A nanobody against 2,4-dihydroxyhept-2-ene-1,7-dioic acid aldolase

The surface covered by this nanobody was mostly one face of a helix in an alphaproteobacterial 2,4-dihydroxyhept-2-ene-1,7-dioic acid aldolase, together with part of a second helix and a nearby strand and loop. All structures and effects on binding described here were computed from structure predictions, and none was measured.

Target sequence: MNRLITRGAVTTPTASRYLTQLCKHFAHKIPVEYGANSGRADFPGGSCHFDADDATLSLRLEADSEQSLQHIKAVVEDHLVRFGWRESLNITWESR

Starting nanobody: EVQLLESGGGEVQPGGSLRLSCAASGFTFSSSLMSWYRQAPGKQREWVSVITSGGSAYYAESVKGRFTISRDNAKNTLYLQMSSLRAEDTAVYYCAKEDPFIPFLVDYWGQGTLVTVKP

Co-folded model of the target and the binder:
């Protein structure tokens, strides 16, 4: 098994709202399960788990290759930054 | 009609630099994920880099630190600045518009521009 894992975090007072927006949006094309404070999106080549509390949206990405990992990062970041444009959101990824 | 028109390919010495451009039309460029891929003779097409609509860039390990992807949303143009070129970078380079949801599912491809790094 050559699963790669990385974690990201976004500081925001509205983490649950962004989690819901991301999961609803992705559900149009890929398998997604979510509630108010947790979710999971299954991409080709990997998955992203979302967790929200009062201050942080946490992300855990799993992928079968470095290329999949980098691509999933790009897809998730692109949507999140656009949803959170008023806040100038920044995702802090582990170095991977 | 979607069009992606690459330019800037050519021959270069090892250690040299090239800048590729991709003129885009027929879709909303400023809100699109854009990528470069390449295909060396006898090899499968491989991903090189992706840039988000907001400008965040991600790279394949083999080019990280040597290539820079960028975009000019006002000109609907995607760029790839290639530096420290090596023989293994010889390939046809393709501009790609990515599916907004599914990684590696390319909605549209350009026709390609050839980069040759002389031995």
């Amino acid at each position: 098994m050559n699963r790669l894992i990385t974690r990201g975090a976004v500081t925001t007072p509205t983490a649950s709202r962004y989690l819901t927006q991301l999961c609803k949006h992705f559900a149009h094309k890929i398998p997604v399960e979510y509630g108010a404070n947790s979710g999971r999106a299954d991409f080709p080549g990997g998955s992203c788990h979302f967790d929200a509390d009062d201050a942080t949206l946490s992300l855990r990405l799993e992928a079968d290759s470095e290329q999949s990992l980098q691509h999933i990062k790009a897809v998730v970041e692109d949507h999140l930054v656009r949803f959170g444009w008023r806040e100038s959101l920044n995702i802090t990824w582990e170095s991977r | 009609e979607v069009q992606l028109l690459e330019s800037g390919g050519g021959e270069v010495q090892p250690g040299g630099s090239l800048r590729l451009s991709c003129a885009a039309s027929g879709f909303t460029f400023s809100s699109s994920l854009m990528s470069w891929y390449r295909q060396a003779p006898g090899k499968q097409r491989e991903w090189v880099s992706v840039i988000t609509s907001g400008g965040s860039a991600y790279y394949a390990e083999s080019v990280k630190g040597r290539f820079t992807i960028s975009r000019d949303n006002a000109k609907n143009t995607l760029y790839l600045q290639m530096s420290s070129l090596r023989a293994e970078d010889t390939a046809v380079y393709y501009c790609a518009k990515e599916d907004p949801f599914i990684p590696f599912l390319v909605d549209y491809w350009g026709q390609g521009t050839l980069v040759t790094v002389k031995p």

Numbering runs sequentially along each chain and follows no antibody scheme. At the start, the binder's CDR2 lay over target Ala74, with hydrogen bonds to the acidic Glu77 and Asp78. Framework Trp47 covered target Gln67, Gln70 and His71, while CDR3 reached from His71 across to target Phe43, Pro44, His25 and Lys29.

The first mutant, Tyr58His, changed a CDR2 tyrosine that lay against target Gln70, Lys73 and Ala74 and hydrogen-bonded to Glu77. It was predicted to bind worse. Histidine kept those contacts and added a bond to Gln70, but binder Ser56 and Pro100 lost their bonds to target Glu77 and His79. The smaller, more polar ring may have seated the binder less well.

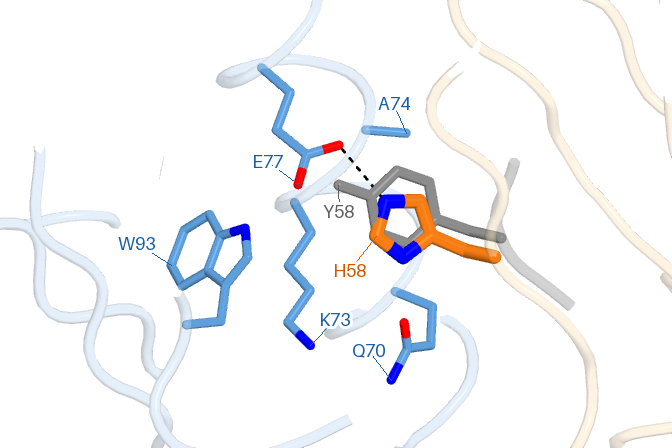
Tyr58His, with the old side chain in gray, the new one in orange, and target Gln70, Lys73, Ala74, Glu77 and Trp93 in blue. The close-ups each come from a single predicted structure, whose polar contacts are dashed; the text goes by what most predictions agree on, which may be fewer bonds.

Ser53Lys/Glu98Leu replaced a CDR2 serine hydrogen-bonded to target Asp78 and a CDR3 glutamate bonded to target His71. The modelled interface deteriorated sharply. The binder could no longer be placed with confidence, so there were no reliable contacts to read, and the damage could not be assigned to either mutation.

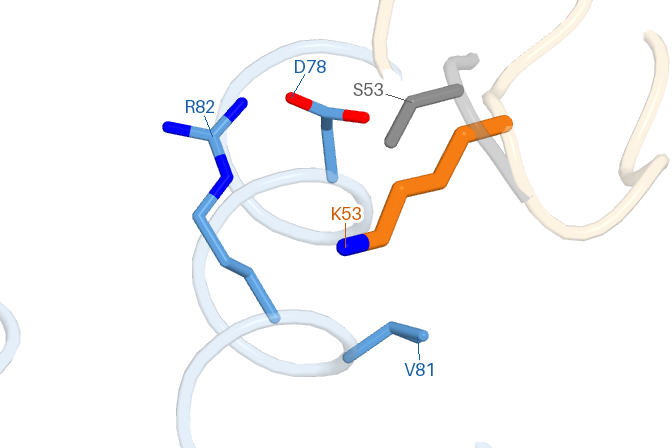
Ser53Lys beside target Asp78, Val81 and Arg82.

Val50Asn/Thr52Lys altered two CDR2 residues resting on target Ala74, the threonine also touching Asp78. This mutant was predicted to bind far worse than the starting design, and its position on the target was uncertain. A polar amide and a long charged chain may have fitted poorly over the alanine methyl group, though the pair did not separate their effects.

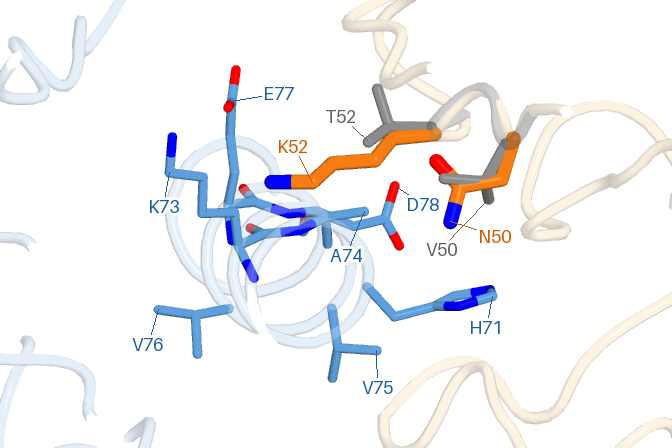
Val50Asn/Thr52Lys laid onto the earlier design's pose, along the target helix from His71 to Asp78.

Ser31Asp changed a CDR1 serine that only grazed target Arg82. Predicted binding was essentially unchanged, and the starting design remained the running best. Asp31 made a backbone hydrogen bond to Arg82, and binder Phe101 picked up target His79. No salt bridge appeared, which may be why the added charge brought so little.

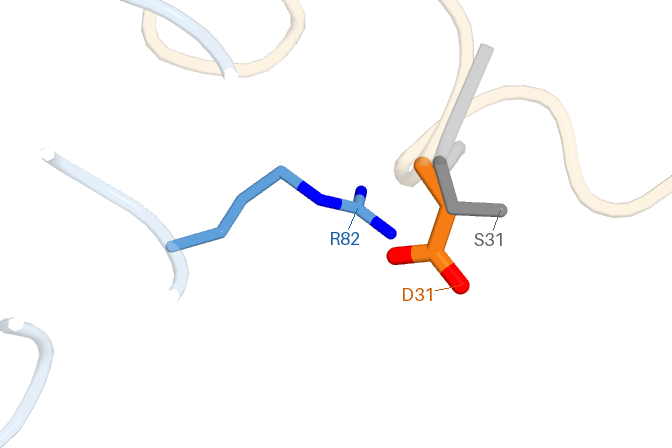
Ser31Asp next to target Arg82.

Ser31Asp/Tyr58Phe combined that same mutation near target Arg82 with removal of the tyrosine hydroxyl that bonded to target Glu77. The modelled interface improved, and both mutations entered the running best. Phe58 still covered target Gln70, Lys73 and Ala74, and the contacts gained with Ser31Asp returned. Since Ser31Asp alone had been neutral, the gain probably came from Tyr58Phe. A hydroxyl must shed water to enter an interface, and its bond here may not have repaid that cost.

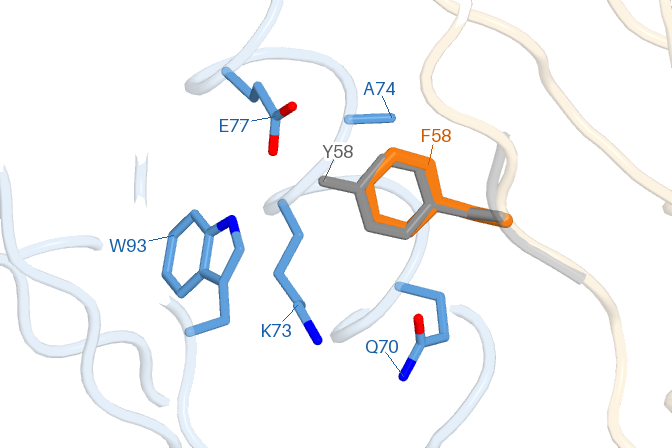
Tyr58Phe among target Gln70, Lys73, Ala74 and Glu77.

Ser53Val went back to the serine that held target Asp78 through both backbone and side-chain hydrogen bonds. It was predicted to weaken binding. Valine kept the backbone bond and touched target Arg82, but the side-chain bond disappeared, as did the contact of binder Phe101 with target His79. Unlike the hydroxyl at binder position 58, this one seemed worth having.

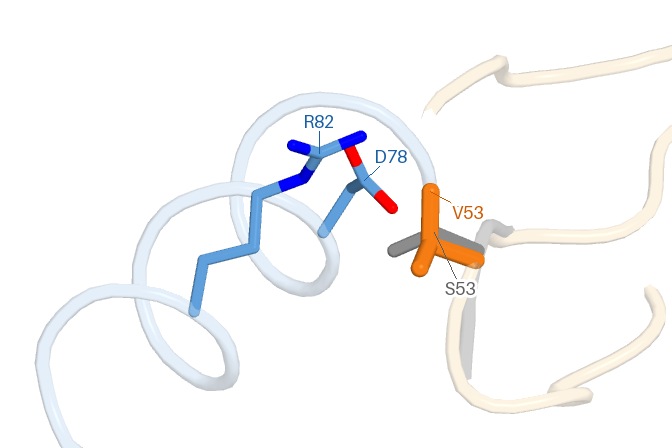
Ser53Val with target Asp78 and Arg82.

In Asp31Gln/Phe58His, the residues replaced were the aspartate with a backbone bond to target Arg82 and the ring lying on target Gln70, Lys73 and Ala74. Predicted binding fell a long way. Gln31 preserved the backbone bond and His58 bonded to Gln70 and Glu77, while binder Ser56 again lost its bond to Glu77. The resemblance to Tyr58His made histidine the likelier cause, although a contribution from the glutamine could not be excluded.

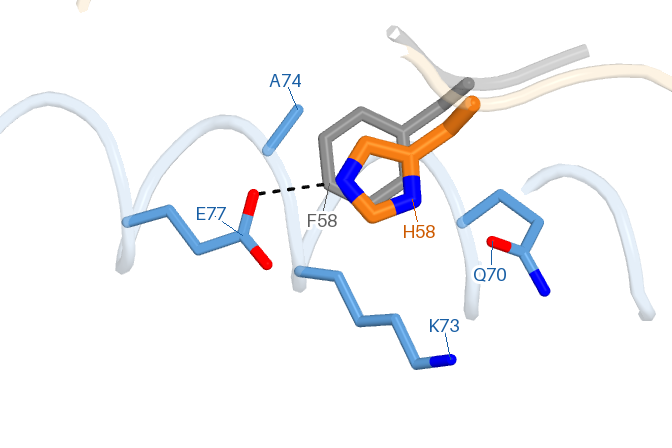
Phe58His facing target Gln70, Lys73, Ala74 and Glu77.

Phe104Tyr added a hydroxyl to a CDR3 ring that sat against target Gln67, Ser68 and His71. The mutation was predicted to destabilize the complex. Tyrosine retained that packing and added hydrogen bonds to Gln67 and Ser68, and binder Trp47 gained one to His71, so the contacts did not explain the loss. Possibly the site was already crowded, or burying a polar group cost too much.

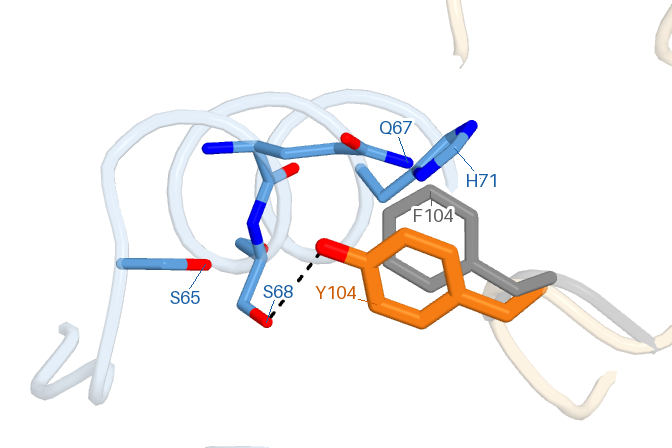
Phe104Tyr near target Ser65, Gln67, Ser68 and His71.

Ser53Tyr put a large aromatic residue in place of the serine bonded to target Asp78. The modelled interface deteriorated badly. The ring reached target Val81 and Arg82, but only the backbone bond to Asp78 survived. As with valine, extra packing apparently could not replace a short, well-placed hydroxyl.

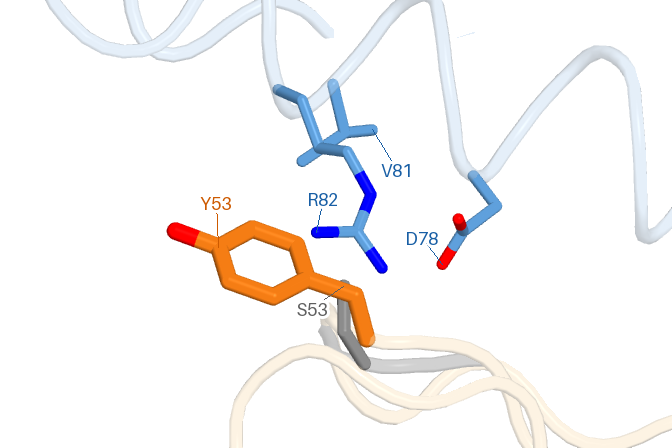
Ser53Tyr alongside target Asp78, Val81 and Arg82.

Pro103Tyr changed the CDR3 proline tucked among target Phe43, His71 and Ile72. This mutant was predicted to bind worse. Tyrosine gave up those contacts and merely brushed target Pro44. Binder Leu-to-Phe differences aside, the loop around it also shifted: Phe104 gained target Ile72, but Phe101 lost target Phe26 and His79, and Ile102 lost Pro44. The compact, rigid proline probably both fitted its site and held its neighbours in position.

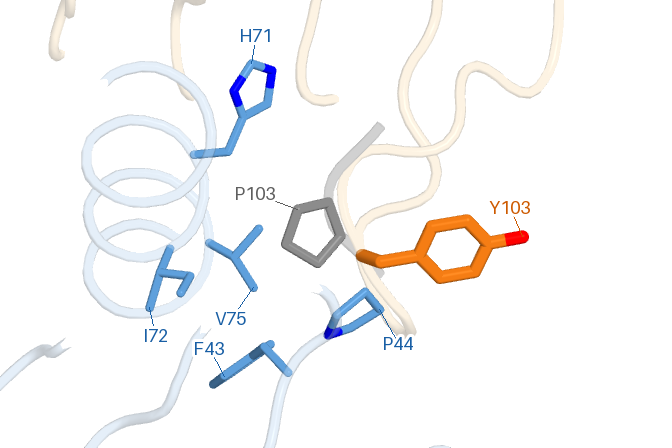
Pro103Tyr with target Phe43, Pro44, His71, Ile72 and Val75.

Ser53Asp/Phe58Ile exchanged the serine at target Asp78 for an acid, and the ring over target Gln70, Lys73 and Ala74 for a branched aliphatic chain. The pair was predicted to weaken binding greatly, and no trustworthy binding geometry emerged. Repulsion from Asp78 and loss of the flat ring were both plausible reasons.

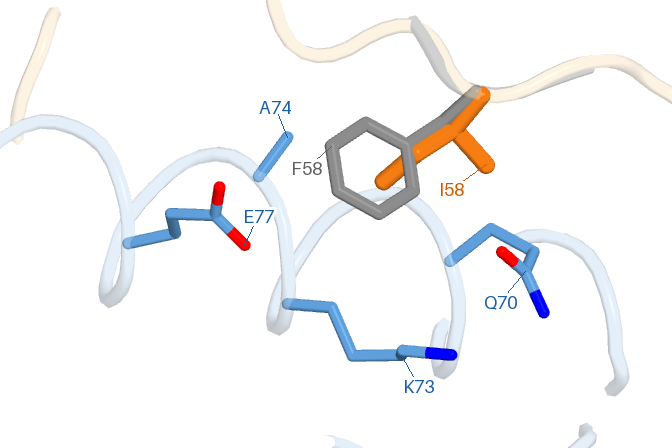
Phe58Ile laid onto the earlier design's pose, with target Gln70, Lys73, Ala74 and Glu77.

Phe104Leu put a smaller, nonaromatic side chain where the ring met target Gln67, Ser68 and His71. It was predicted to stabilize the complex and joined Ser31Asp/Tyr58Phe in the running best. Leucine kept Gln67 and His71 but let go of Ser68. Elsewhere, binder Leu33 gained contact with target Ala74 and Val75, and binder Trp47 bonded to His71. Removing bulk may have let the nanobody settle more comfortably along the helix.

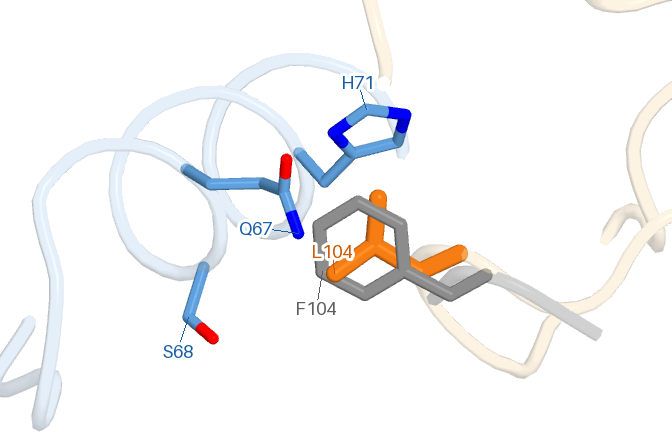
Phe104Leu beside target Gln67, Ser68 and His71.

Thr52Lys, now on its own, replaced the threonine lying against target Ala74 and Asp78. Predicted binding was far worse, with no dependable placement of the binder. Although target Glu77 and Asp78 offered opposite charges nearby, there was probably too little room for lysine. This mutation could therefore have accounted for the Val50Asn/Thr52Lys result, leaving the effect of Val50Asn unknown.

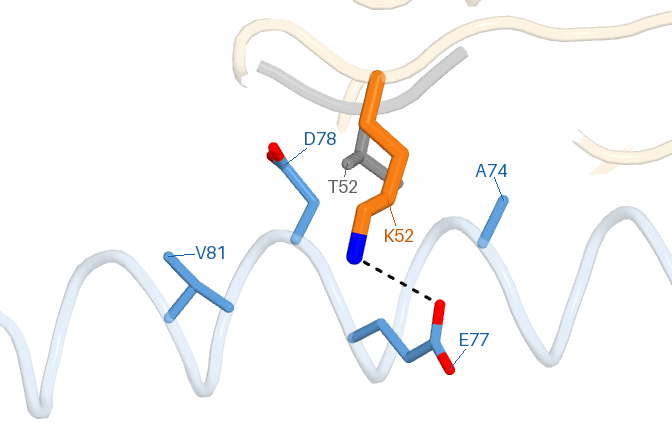
Thr52Lys near target Ala74, Glu77, Asp78 and Val81.

Glu98Gln removed the charge from the CDR3 glutamate hydrogen-bonded to target His71, while keeping its size. The mutant was predicted to bind better and became the running best. Gln98 rested against His71 without the hydrogen bond, and binder Val50 regained contact with target Ala74. A neutral amide is generally cheaper to bury than a carboxylate, which was a likely reason for the gain.

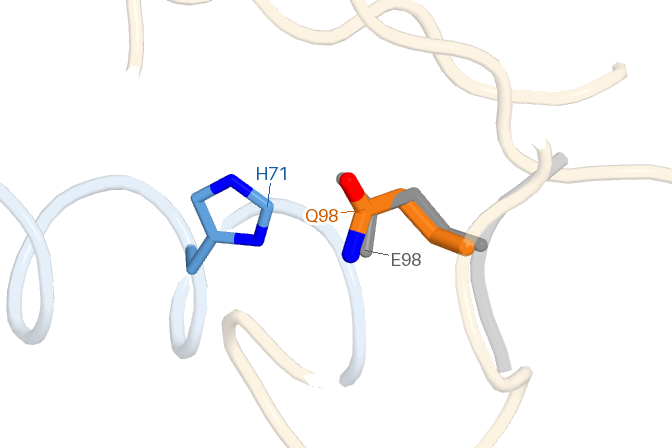
Glu98Gln next to target His71.

Pro103Asn/Leu104Val changed adjacent CDR3 residues, the proline touching target Phe43, His71 and Ile72 and the leucine touching Gln67 and His71. The modelled interface deteriorated severely. Asn103 bonded to the His71 backbone and touched target Val75 but left Phe43 and Ile72, while Val104 lay on target Pro44 and His71. Binder Phe101 again lost target Phe26 and His79. That echo of Pro103Tyr suggested the missing proline mattered, though valine may have contributed.

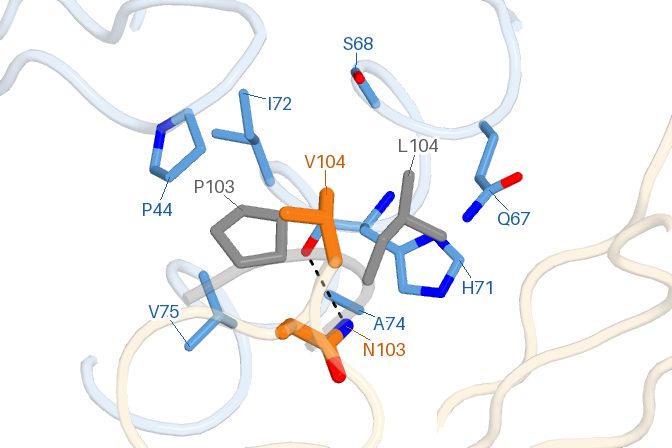
Pro103Asn/Leu104Val among target Pro44, Gln67, His71, Ile72 and Val75.

Asp31Trp/Tyr59Asn replaced the CDR1 aspartate with its backbone bond to target Arg82 and a CDR2 tyrosine that scarcely reached target Gln70. Predicted binding stayed about level, and neither mutation was kept. Trp31 made the same backbone bond, and Asn59 remained at the fringe. A backbone interaction asks little of the side chain, which probably explained the tolerance at position 31.

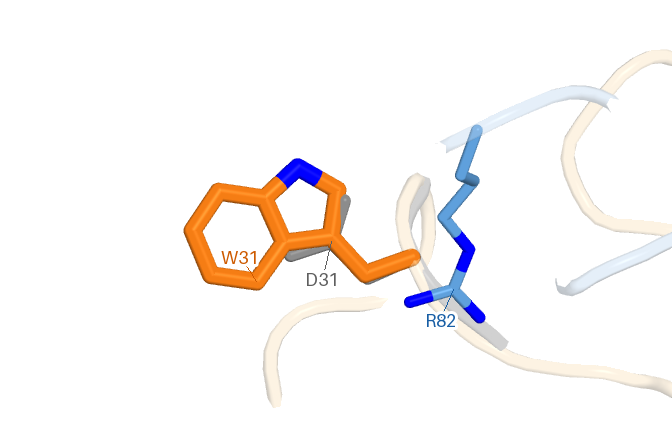
Asp31Trp beside target Arg82.

Leu104Gly removed the side chain that contacted target Gln67 and His71. The modelled interface was about as good as before, so the running best kept leucine. Glycine made only faint contact with His71, while binder Phe58 gained target Gln70 and binder Pro103 gained target Val75. This suggested that Phe104Leu had helped mainly by removing the ring, with leucine's own packing adding little.

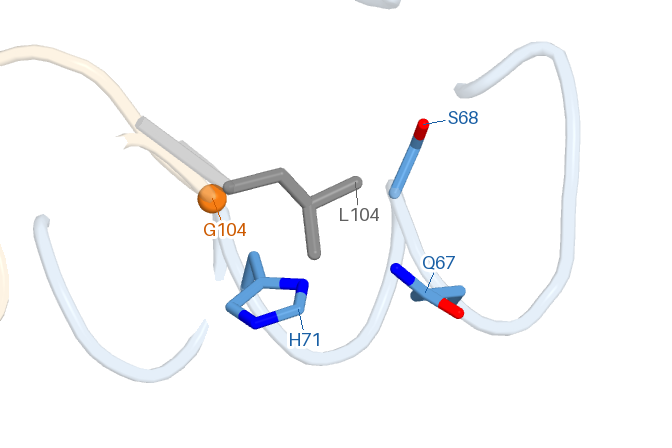
Leu104Gly with target Gln67, Ser68 and His71.

The best design overall carried Ser31Asp/Tyr58Phe/Glu98Gln/Phe104Leu. It was predicted to bind far better than the starting nanobody, with a confidently modelled interface.

Final nanobody: EVQLLESGGGEVQPGGSLRLSCAASGFTFSDSLMSWYRQAPGKQREWVSVITSGGSAFYAESVKGRFTISRDNAKNTLYLQMSSLRAEDTAVYYCAKQDPFIPLLVDYWGQGTLVTVKP

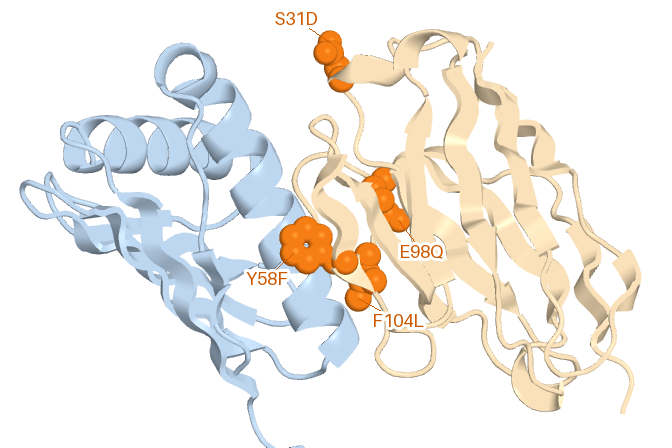
The whole final complex, with the target in pale blue, the binder in pale orange and the side chains that differ from the start as orange spheres.

Taken together, the predictions favored a binder lying close along the target helix. In CDR2 they favored a compact threonine at 52 over target Ala74 and Asp78, serine at 53 to hydrogen-bond with Asp78, and a nonpolar phenylalanine ring at 58 over target Lys73 and Ala74. In CDR3 they favored neutral glutamine at 98 against target His71, proline at 103 against target Phe43, His71 and Ile72, and leucine or even glycine at 104. Binder Leu33, Trp47, Val50, Ser56, Phe101 and Ile102 completed the modelled interface but were never varied individually, while position 31 appeared permissive.

The predictions argued against lysine at binder position 52, valine or tyrosine at 53, histidine at 58, replacing Pro103, and aromatic bulk at 104. Added hydrogen bonds were a poor guide on this surface, where the predicted gains came with removing a hydroxyl, a ring and a charge while preserving the serine's hold on target Asp78.